Mutating a nanobody against the toxin RelE

The starting design is a 120-residue nanobody modelled against RelE, a bacterial addiction module toxin. Its CDR3 loop runs along a strand of the target and reaches the neighbouring helices, while its framework rests against the target alongside.

The target sequence: MKYRIEVKRTVAKALKKISKSEQKRIIKAIDSLAENLPNLDTTKMKGNNPFHKIRVGDYRIVYEIQDDVLLILIVKIGHRKDVYRSLN

The starting nanobody: EVQLLESGGGEVQPGGSLRLSCAASGFTVGDNYMSWYRQAPGKQREWVSEINPGGTTKYAESVKGRFTISRDNAKNTLYLQMSSLRAEDTAVYYCAKLEKIEFGPVVDHWGQGTLVTVKP

Co-folded model of the target and the binder:
């Protein structure tokens, strides 16, 4: 299946604050996600939870899968320190 | 201020044709990634087609060979020529201005939508 990737505006803003070398690694991980998603068994194991994540160094990329319209929506990117510390 | 106004929707028989237009203001259509989306009753909004500043076009598999995206830069207008229409093409069609970033597109602005109904 050919999934389309879209990025939330808030994520686009967060990405501008990340170094260019880390941005390139994150881009690679996102591109790999679109190509491999139909074949990833881990997606089924998270079937009751719409959110998934991938790890790229110290960063975590959170995404949602909308299967009925073949969309992967990138909803959050954060440093692993920030992911462990929720802002209240 | 960015504005997108779709027109050209209506009722059509199966196998028929229809051309949608999207008049844009506040930016240059030819300098931007532009897309059509559609939303059928009870479904999520679905990407249909895209044209980039270089004129390269892309299509969702469900519409390839039946739909053609184009633009007229002098009129600052985006088009979707639809042919061989089917009942499953019934939806509200939206014009969208995208911001292309290295990580994927971000939808910047949406139009109001124009309804296309393919009669059974």
């Amino acid at each position: 299946m050919k999934y389309r990737i879209e990025v939330k505006r808030t994520v686009a803003k967060a990405l501008k604050k990340i170094s260019k070398s880390e941005q390139k690694r994150i881009i690679k991980a996102i591109d790999s996600l679109a190509e491999n998603l139909p074949n990833l068994d881990t997606t089924k194991m998270k079937g009751n939870n719409p959110f998934h994540k991938i790890r790229v160094g110290d960063y975590r990329i959170v995404y949602e899968i909308q299967d009925d319209v073949l969309l992967i929506l990138i909803v959050k990117i954060g440093h692993r320190k920030d992911v462990y510390r929720s802002l209240n | 201020e960015v504005q997108l106004l779709e027109s050209g929707g209506g009722e059509v028989q199966p196998g028929g044709s229809l051309r949608l237009s999207c008049a844009a203001s506040g930016f240059t259509v030819g300098d931007n990634y532009m897309s059509w989306y559609r939303q059928a009753p009870g479904k999520q909004r679905e990407w249909v087609s895209e044209i980039n500043p270089g004129g390269t076009t892309k299509y969702a598999e469900s519409v390839k060979g039946r739909f053609t995206i184009s633009r007229d830069n002098a009129k600052n207008t985006l088009y979707l020529q639809m042919s061989s229409l089917r009942a499953e093409d019934t939806a509200v069609y939206y014009c969208a201005k995208l911001e292309k970033i290295e990580f994927g597109p971000v939808v910047d602005h949406w139009g109001q939508g124009t309804l296309v109904t393919v009669k059974p």

Every structure and binding outcome here is a prediction, with no experimental measurement behind it. Residues are numbered sequentially along each chain, without an antibody scheme.

In CDR3, Pro105 makes a backbone hydrogen bond with RelE's Val7. Ile101 lies against the target's Val7 and Ala12, Phe103 sits among helix side chains, and Glu99 and Asp108 form salt bridges with the target's Arg9. Elsewhere, the nanobody's Tyr37, Trp47 and Glu50 gather around RelE's Arg4. Each step mutates the parent sequence, meaning the best design so far.

Would Gly104Ser/Asp108Pro be expected to raise or lower binding? Lower it, most likely. In the parent, Gly104 grazes RelE's Val7 and Asp108 pairs with its Arg9. The variant cannot be placed reliably. Proline removes a charge and both mutations restrict the backbone, so either could be responsible.

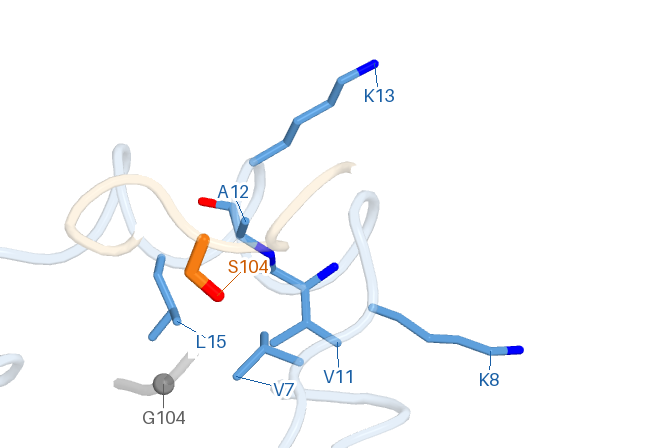
Gly104Ser laid onto the parent's pose near RelE's Val7, Ala12 and Leu15, with the old side chain gray, the new one orange and target residues blue. Dashes in these pictures mark polar contacts in a single prediction; some don't hold up in repeat predictions, and the text doesn't count them.

How would Ile101Thr change the interaction? It is predicted to strengthen it greatly, and this variant becomes the parent sequence. Isoleucine rested on RelE's Val7 and Ala12, whereas threonine only brushes Ala12. Meanwhile, Pro105 gains contact with the target's Ile5 and Glu6, and Phe103 trades the target's Ile26 and Ile30 for Ala12. The smaller side chain may let the rest of the loop settle closer to the strand.

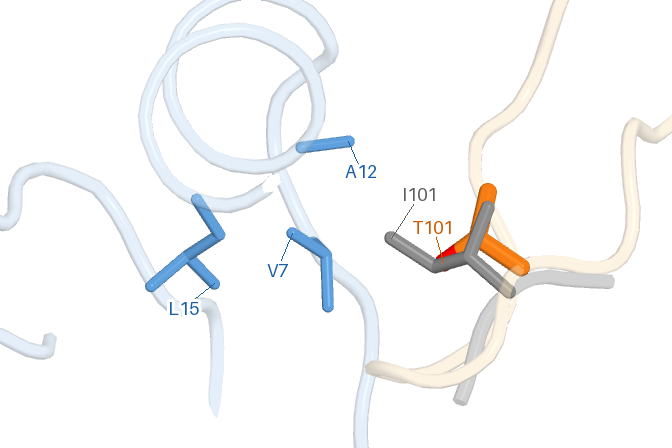
Ile101Thr beside RelE's Val7, Ala12 and Leu15.

Does Pro105Leu leave affinity intact? No, predicted affinity drops. Leucine keeps the backbone bond to RelE's Val7, adds one to Ile5 and reaches Arg4, but gives up proline's packing against Ile5 and Glu6. The nanobody's Tyr37 also loses its hydrogen bond to that arginine, and its Gln44 leaves the target's Gln66 and Val69. These losses may outweigh the gains.

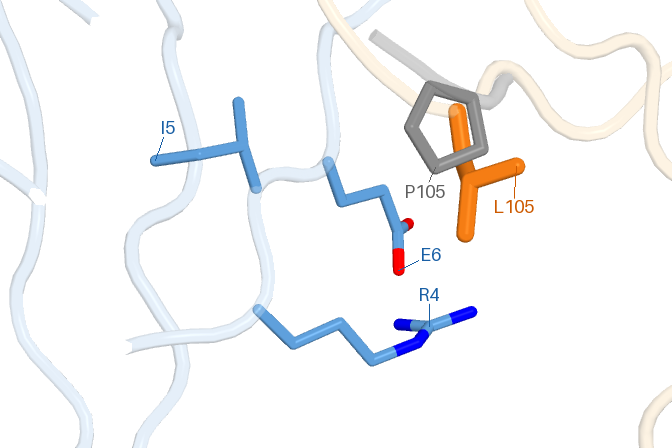
Pro105Leu beside RelE's Arg4, Ile5 and Glu6.

Relative to the parent sequence, should Gly104Tyr raise or lower binding? Lower it sharply, the prediction says. Glycine only skims RelE's Val7, and no dependable pose emerges with tyrosine. The loop may need glycine's flexibility or lack room for a ring.

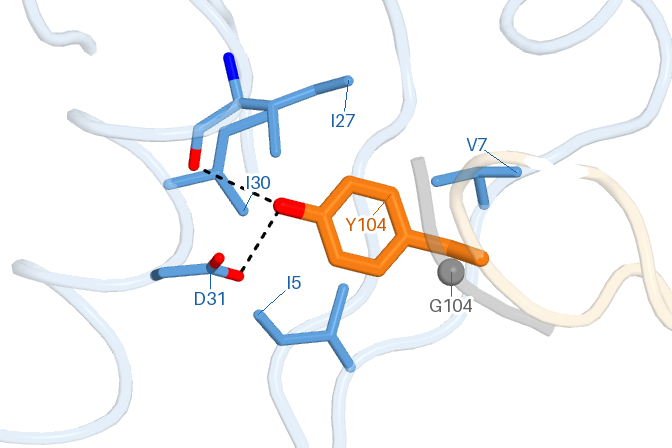
Gly104Tyr with RelE's Ile5, Val7, Ile27 and Ile30.

What would Thr101Trp/Val106Asp do to the interaction? It is expected to weaken it severely. Thr101 lightly touches RelE's Ala12, and Val106 lies against its Val7 and Arg9. The variant's placement is uncertain, but tryptophan could crowd the loop, and aspartate would put a charge where a nonpolar side chain was packed.

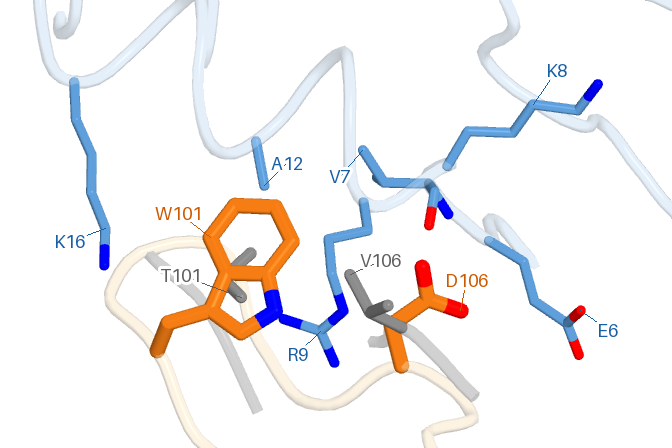
Thr101Trp/Val106Asp laid onto the parent's pose near RelE's Val7, Arg9 and Ala12.

Does affinity survive Val107Arg? No, computed affinity falls steeply. Valine makes only glancing contact with RelE's Glu6. Arginine might seem a natural partner for that acid, but the variant has no reliable pose, and the old contact does not explain the loss.

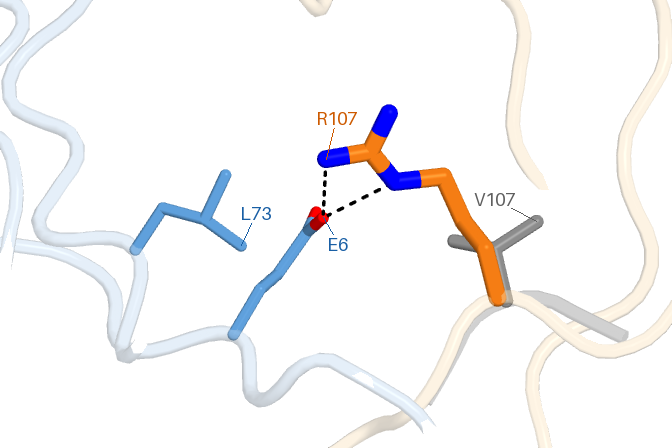
Val107Arg with RelE's Glu6 and Leu73.

Would Phe103Tyr be expected to raise or lower binding? Lower it, most likely. Phenylalanine nestles among RelE's Ala12, Leu15, Lys16, Gln23 and Ile27. Tyrosine hydrogen bonds to Gln23 but no longer packs against it or Lys16. The new bond may not repay the cost of bringing a hydroxyl into a largely nonpolar patch.

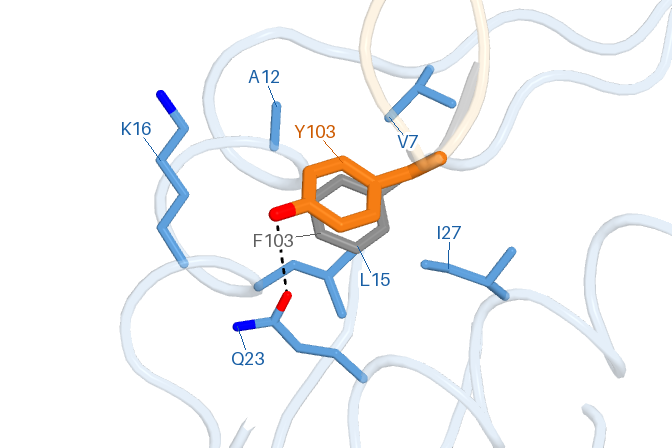
Phe103Tyr among RelE's Ala12, Leu15, Lys16, Gln23 and Ile27.

How would Phe103Ser change the interaction? It would weaken it greatly in the model, leaving no trustworthy pose. Serine is small and polar, and presumably cannot cover the helix surface that the ring occupied.

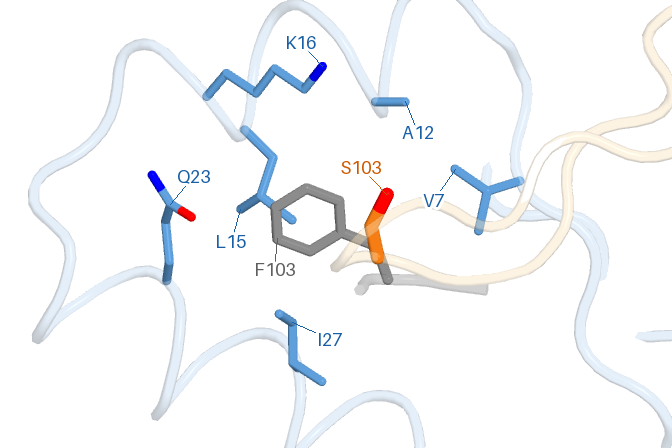
Phe103Ser among RelE's Ala12, Leu15, Lys16, Gln23 and Ile27.

Does Pro105Tyr/Val106Ile leave affinity where it was? No, predicted affinity actually increases, and both mutations join the parent sequence. Tyrosine exchanges proline's packing on RelE's Ile5 and Glu6 for contact with Arg4, and its backbone bonds to both Ile5 and Val7. Isoleucine keeps valine's contacts with the target's Val7 and Arg9. The nanobody's Tyr37 loses its bond to RelE's Arg4 and its packing on Glu6. An aromatic ring suits arginine's flat, charged end, though this step alone cannot assign the credit.

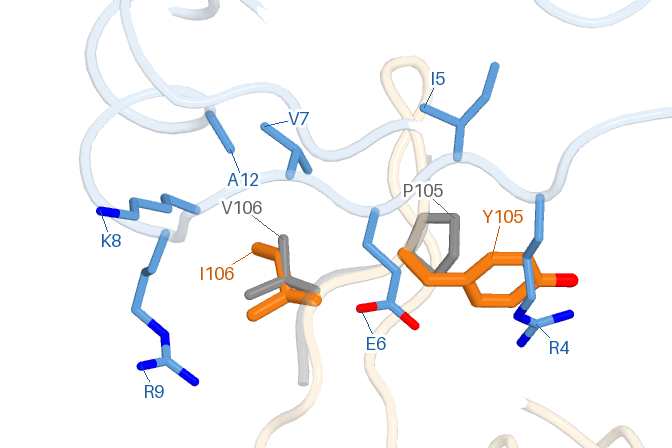
Pro105Tyr/Val106Ile along RelE's Arg4, Ile5, Val7 and Arg9.

Against this new parent, would Glu102Ala/Asp108Tyr raise or lower binding? The forecast is much lower binding. Glu102 leans on RelE's Ile27, and Asp108 pairs with its Arg9. The new contacts are uncertain. Losing the salt bridge is a plausible cause, but Asp108 has not been changed alone.

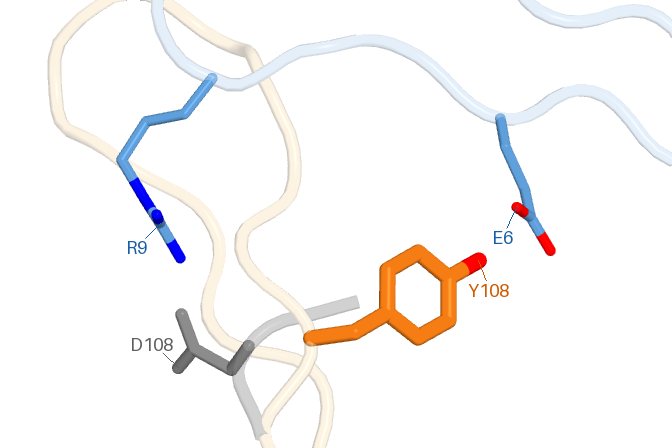
Asp108Tyr laid onto the parent's pose near RelE's Glu6 and Arg9.

How would Glu102Gly/Ile106Val affect the interaction? It is predicted to change little, so the parent stays. Glycine nearly lets go of RelE's Ile27, while valine keeps isoleucine's partners. The nanobody's Glu99 gains a salt bridge to the target's Lys16, and Phe103 swaps the target's Ala12 for Ile30. Unless these effects mask a loss, valine serves about as well as isoleucine, which points to Tyr105 as the source of the earlier gain.

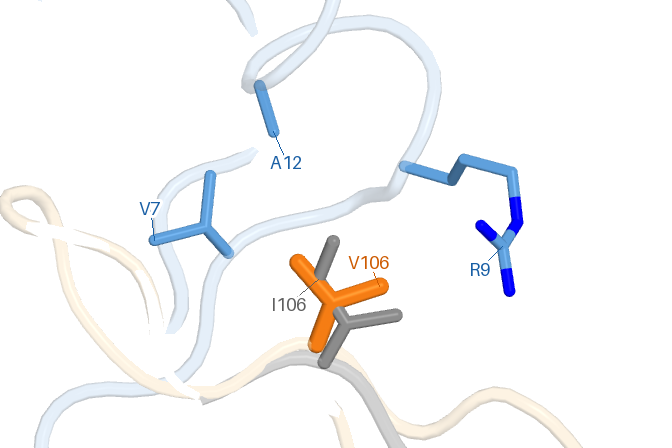
Ile106Val beside RelE's Val7, Arg9 and Ala12.

Does Tyr105Asn leave affinity intact? No, modelled affinity drops a long way. Both backbone bonds to RelE's Ile5 and Val7 remain, but the packing against Arg4 disappears. Backbone pairing alone appears to be insufficient.

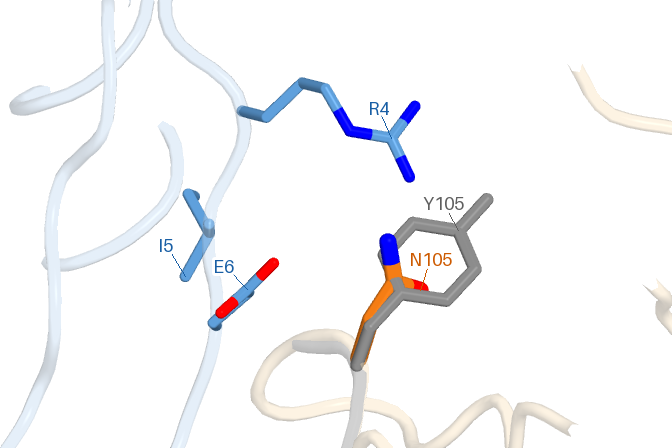
Tyr105Asn beside RelE's Arg4, Ile5 and Glu6.

Would Ser35Phe/Val107Ile be expected to raise or lower binding? Lower it, and by a lot. Ser35, in CDR1, just reaches RelE's Arg4, and Val107 grazes its Glu6. Both mutations add bulk, so crowding is possible, but without a credible pose the cause stays open.

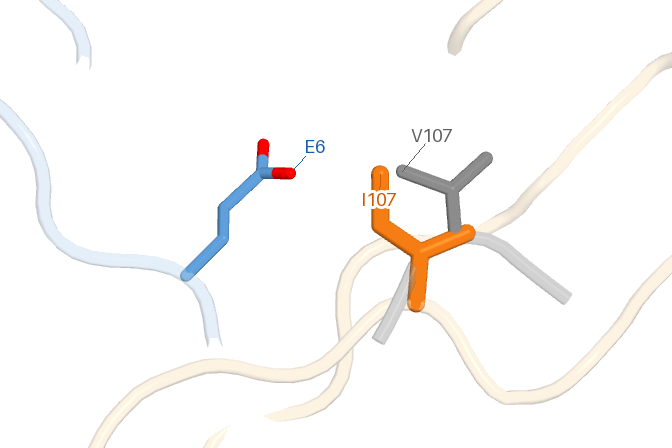
Val107Ile beside RelE's Glu6.

How would Tyr105Leu change the interaction? It is predicted to weaken it greatly. Leucine keeps the backbone bonds but, in this parent, misses RelE's Arg4. The nanobody's Gln44 also leaves the target's Gln66 and Val69. New framework contacts from Tyr37, Arg45 and Ala60 apparently do not compensate.

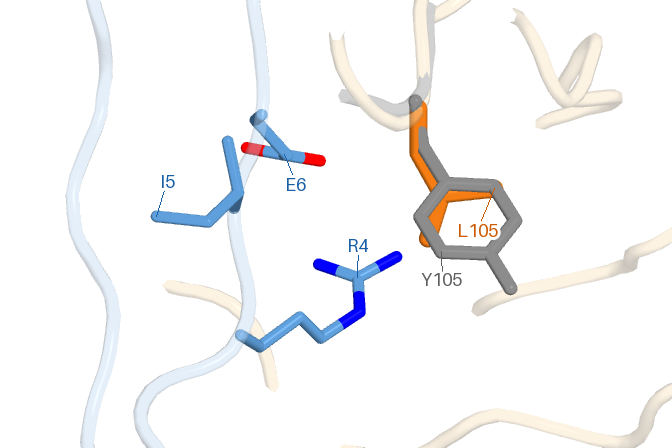
Tyr105Leu beside RelE's Arg4, Ile5 and Glu6.

Does Tyr105Leu/Val107Thr preserve the parent's affinity? No, predicted affinity falls sharply. Position 105 again loses RelE's Arg4, and threonine, like valine, only skims its Glu6. The nanobody's Ser35 gains a hydrogen bond to the arginine, while its Gln44 again loses contact. Given the previous step, leucine could account for the drop.

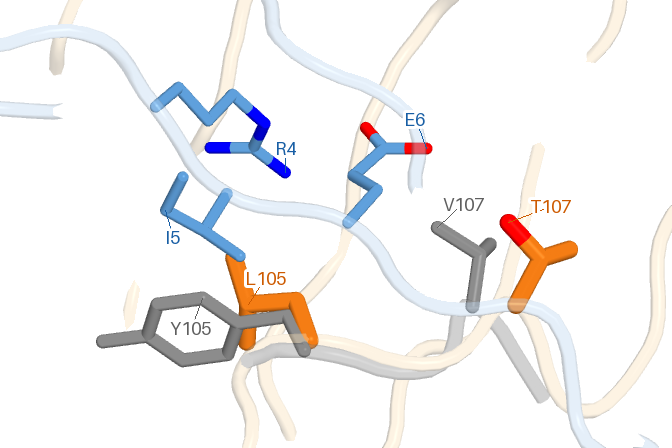
Tyr105Leu/Val107Thr beside RelE's Arg4, Ile5 and Glu6.

Should we expect Leu98Ala/Tyr105Phe to raise or lower binding? Lower it, most likely. Phenylalanine retains the backbone bonds and the packing on RelE's Arg4, while alanine loses leucine's faint touch on that residue. The drop is milder than with asparagine or leucine at 105, consistent with a useful ring. It could come from the missing hydroxyl, the shorter side chain at 98, or both.

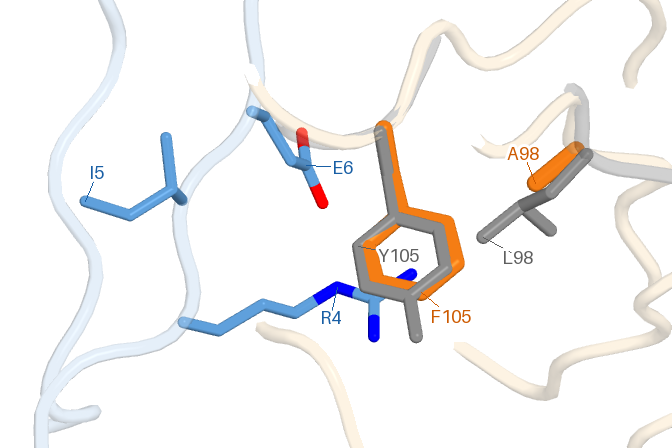
Leu98Ala/Tyr105Phe with RelE's Arg4, Ile5 and Glu6.

What would Gly104Trp do to the interaction? It is expected to weaken it severely. Glycine now brushes RelE's Ile5 and Val7, and the tryptophan variant cannot be positioned with confidence. As with serine and tyrosine, a side chain here may disturb the loop's fit.

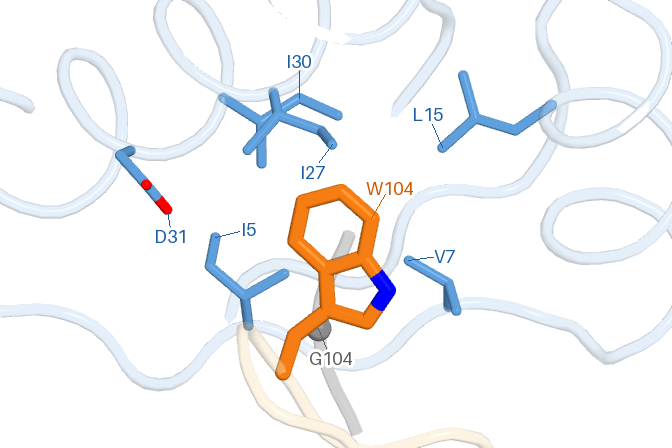
Gly104Trp with RelE's Ile5, Val7, Leu15, Ile27 and Ile30.

Does Val29Ile leave affinity intact? Yes, predicted affinity is about the same, and the parent is kept. Neither side chain at this CDR1 position makes lasting contact with RelE, which probably explains the indifference.

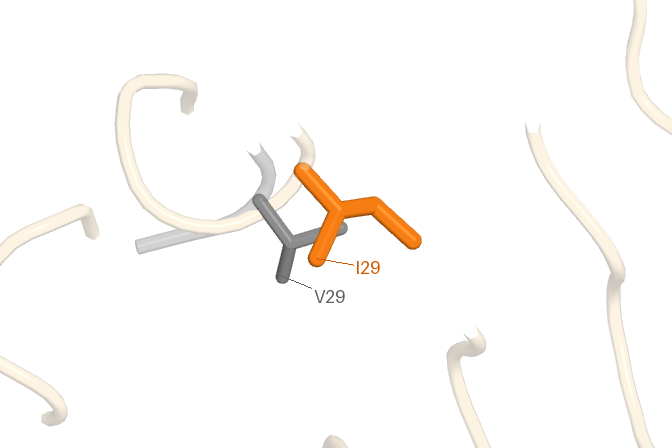
Val29Ile, with no target residue close enough to be drawn.

The best design overall carries Ile101Thr/Pro105Tyr/Val106Ile. It has a confidently modelled interface and is predicted to bind far better than the start.

Its sequence: EVQLLESGGGEVQPGGSLRLSCAASGFTVGDNYMSWYRQAPGKQREWVSEINPGGTTKYAESVKGRFTISRDNAKNTLYLQMSSLRAEDTAVYYCAKLEKTEFGYIVDHWGQGTLVTVKP

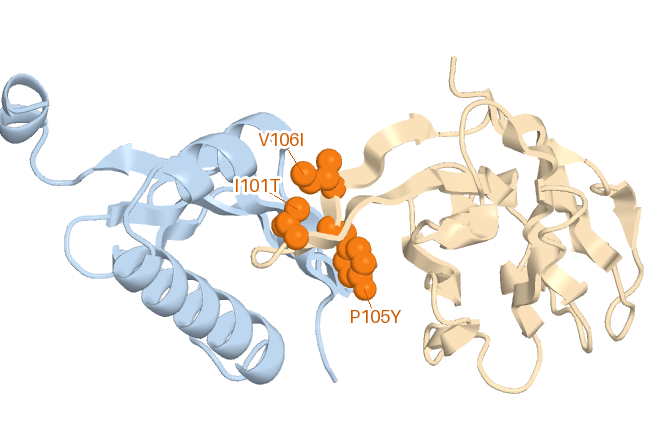
The final complex, with RelE pale blue, the nanobody pale orange and the Ile101Thr/Pro105Tyr/Val106Ile side chains as orange spheres.

The predictions favor a binder whose CDR3 backbone pairs with RelE's Ile5 and Val7 and presents two aromatic side chains: tyrosine at 105 against the target's Arg4, and phenylalanine at 103 against its Ala12, Leu15, Gln23 and Ile27. Around these, they favor threonine over isoleucine at 101, glycine at 104, isoleucine or valine at 106, and probably aspartate at 108 to pair with the target's Arg9. Outside the loop, the nanobody's Trp47 and Glu50 hold RelE's Arg4, Tyr37 bonds to RelE's Glu6, and Gln44 and Glu46 rest on RelE's Val69.

The changes to avoid, on these predictions, are bulk at 104, a polar group at 103, loss of the ring at 105 and arginine at 107. Tryptophan at 101, aspartate at 106 and phenylalanine at 35 are also suspect, although each appears only alongside another mutation.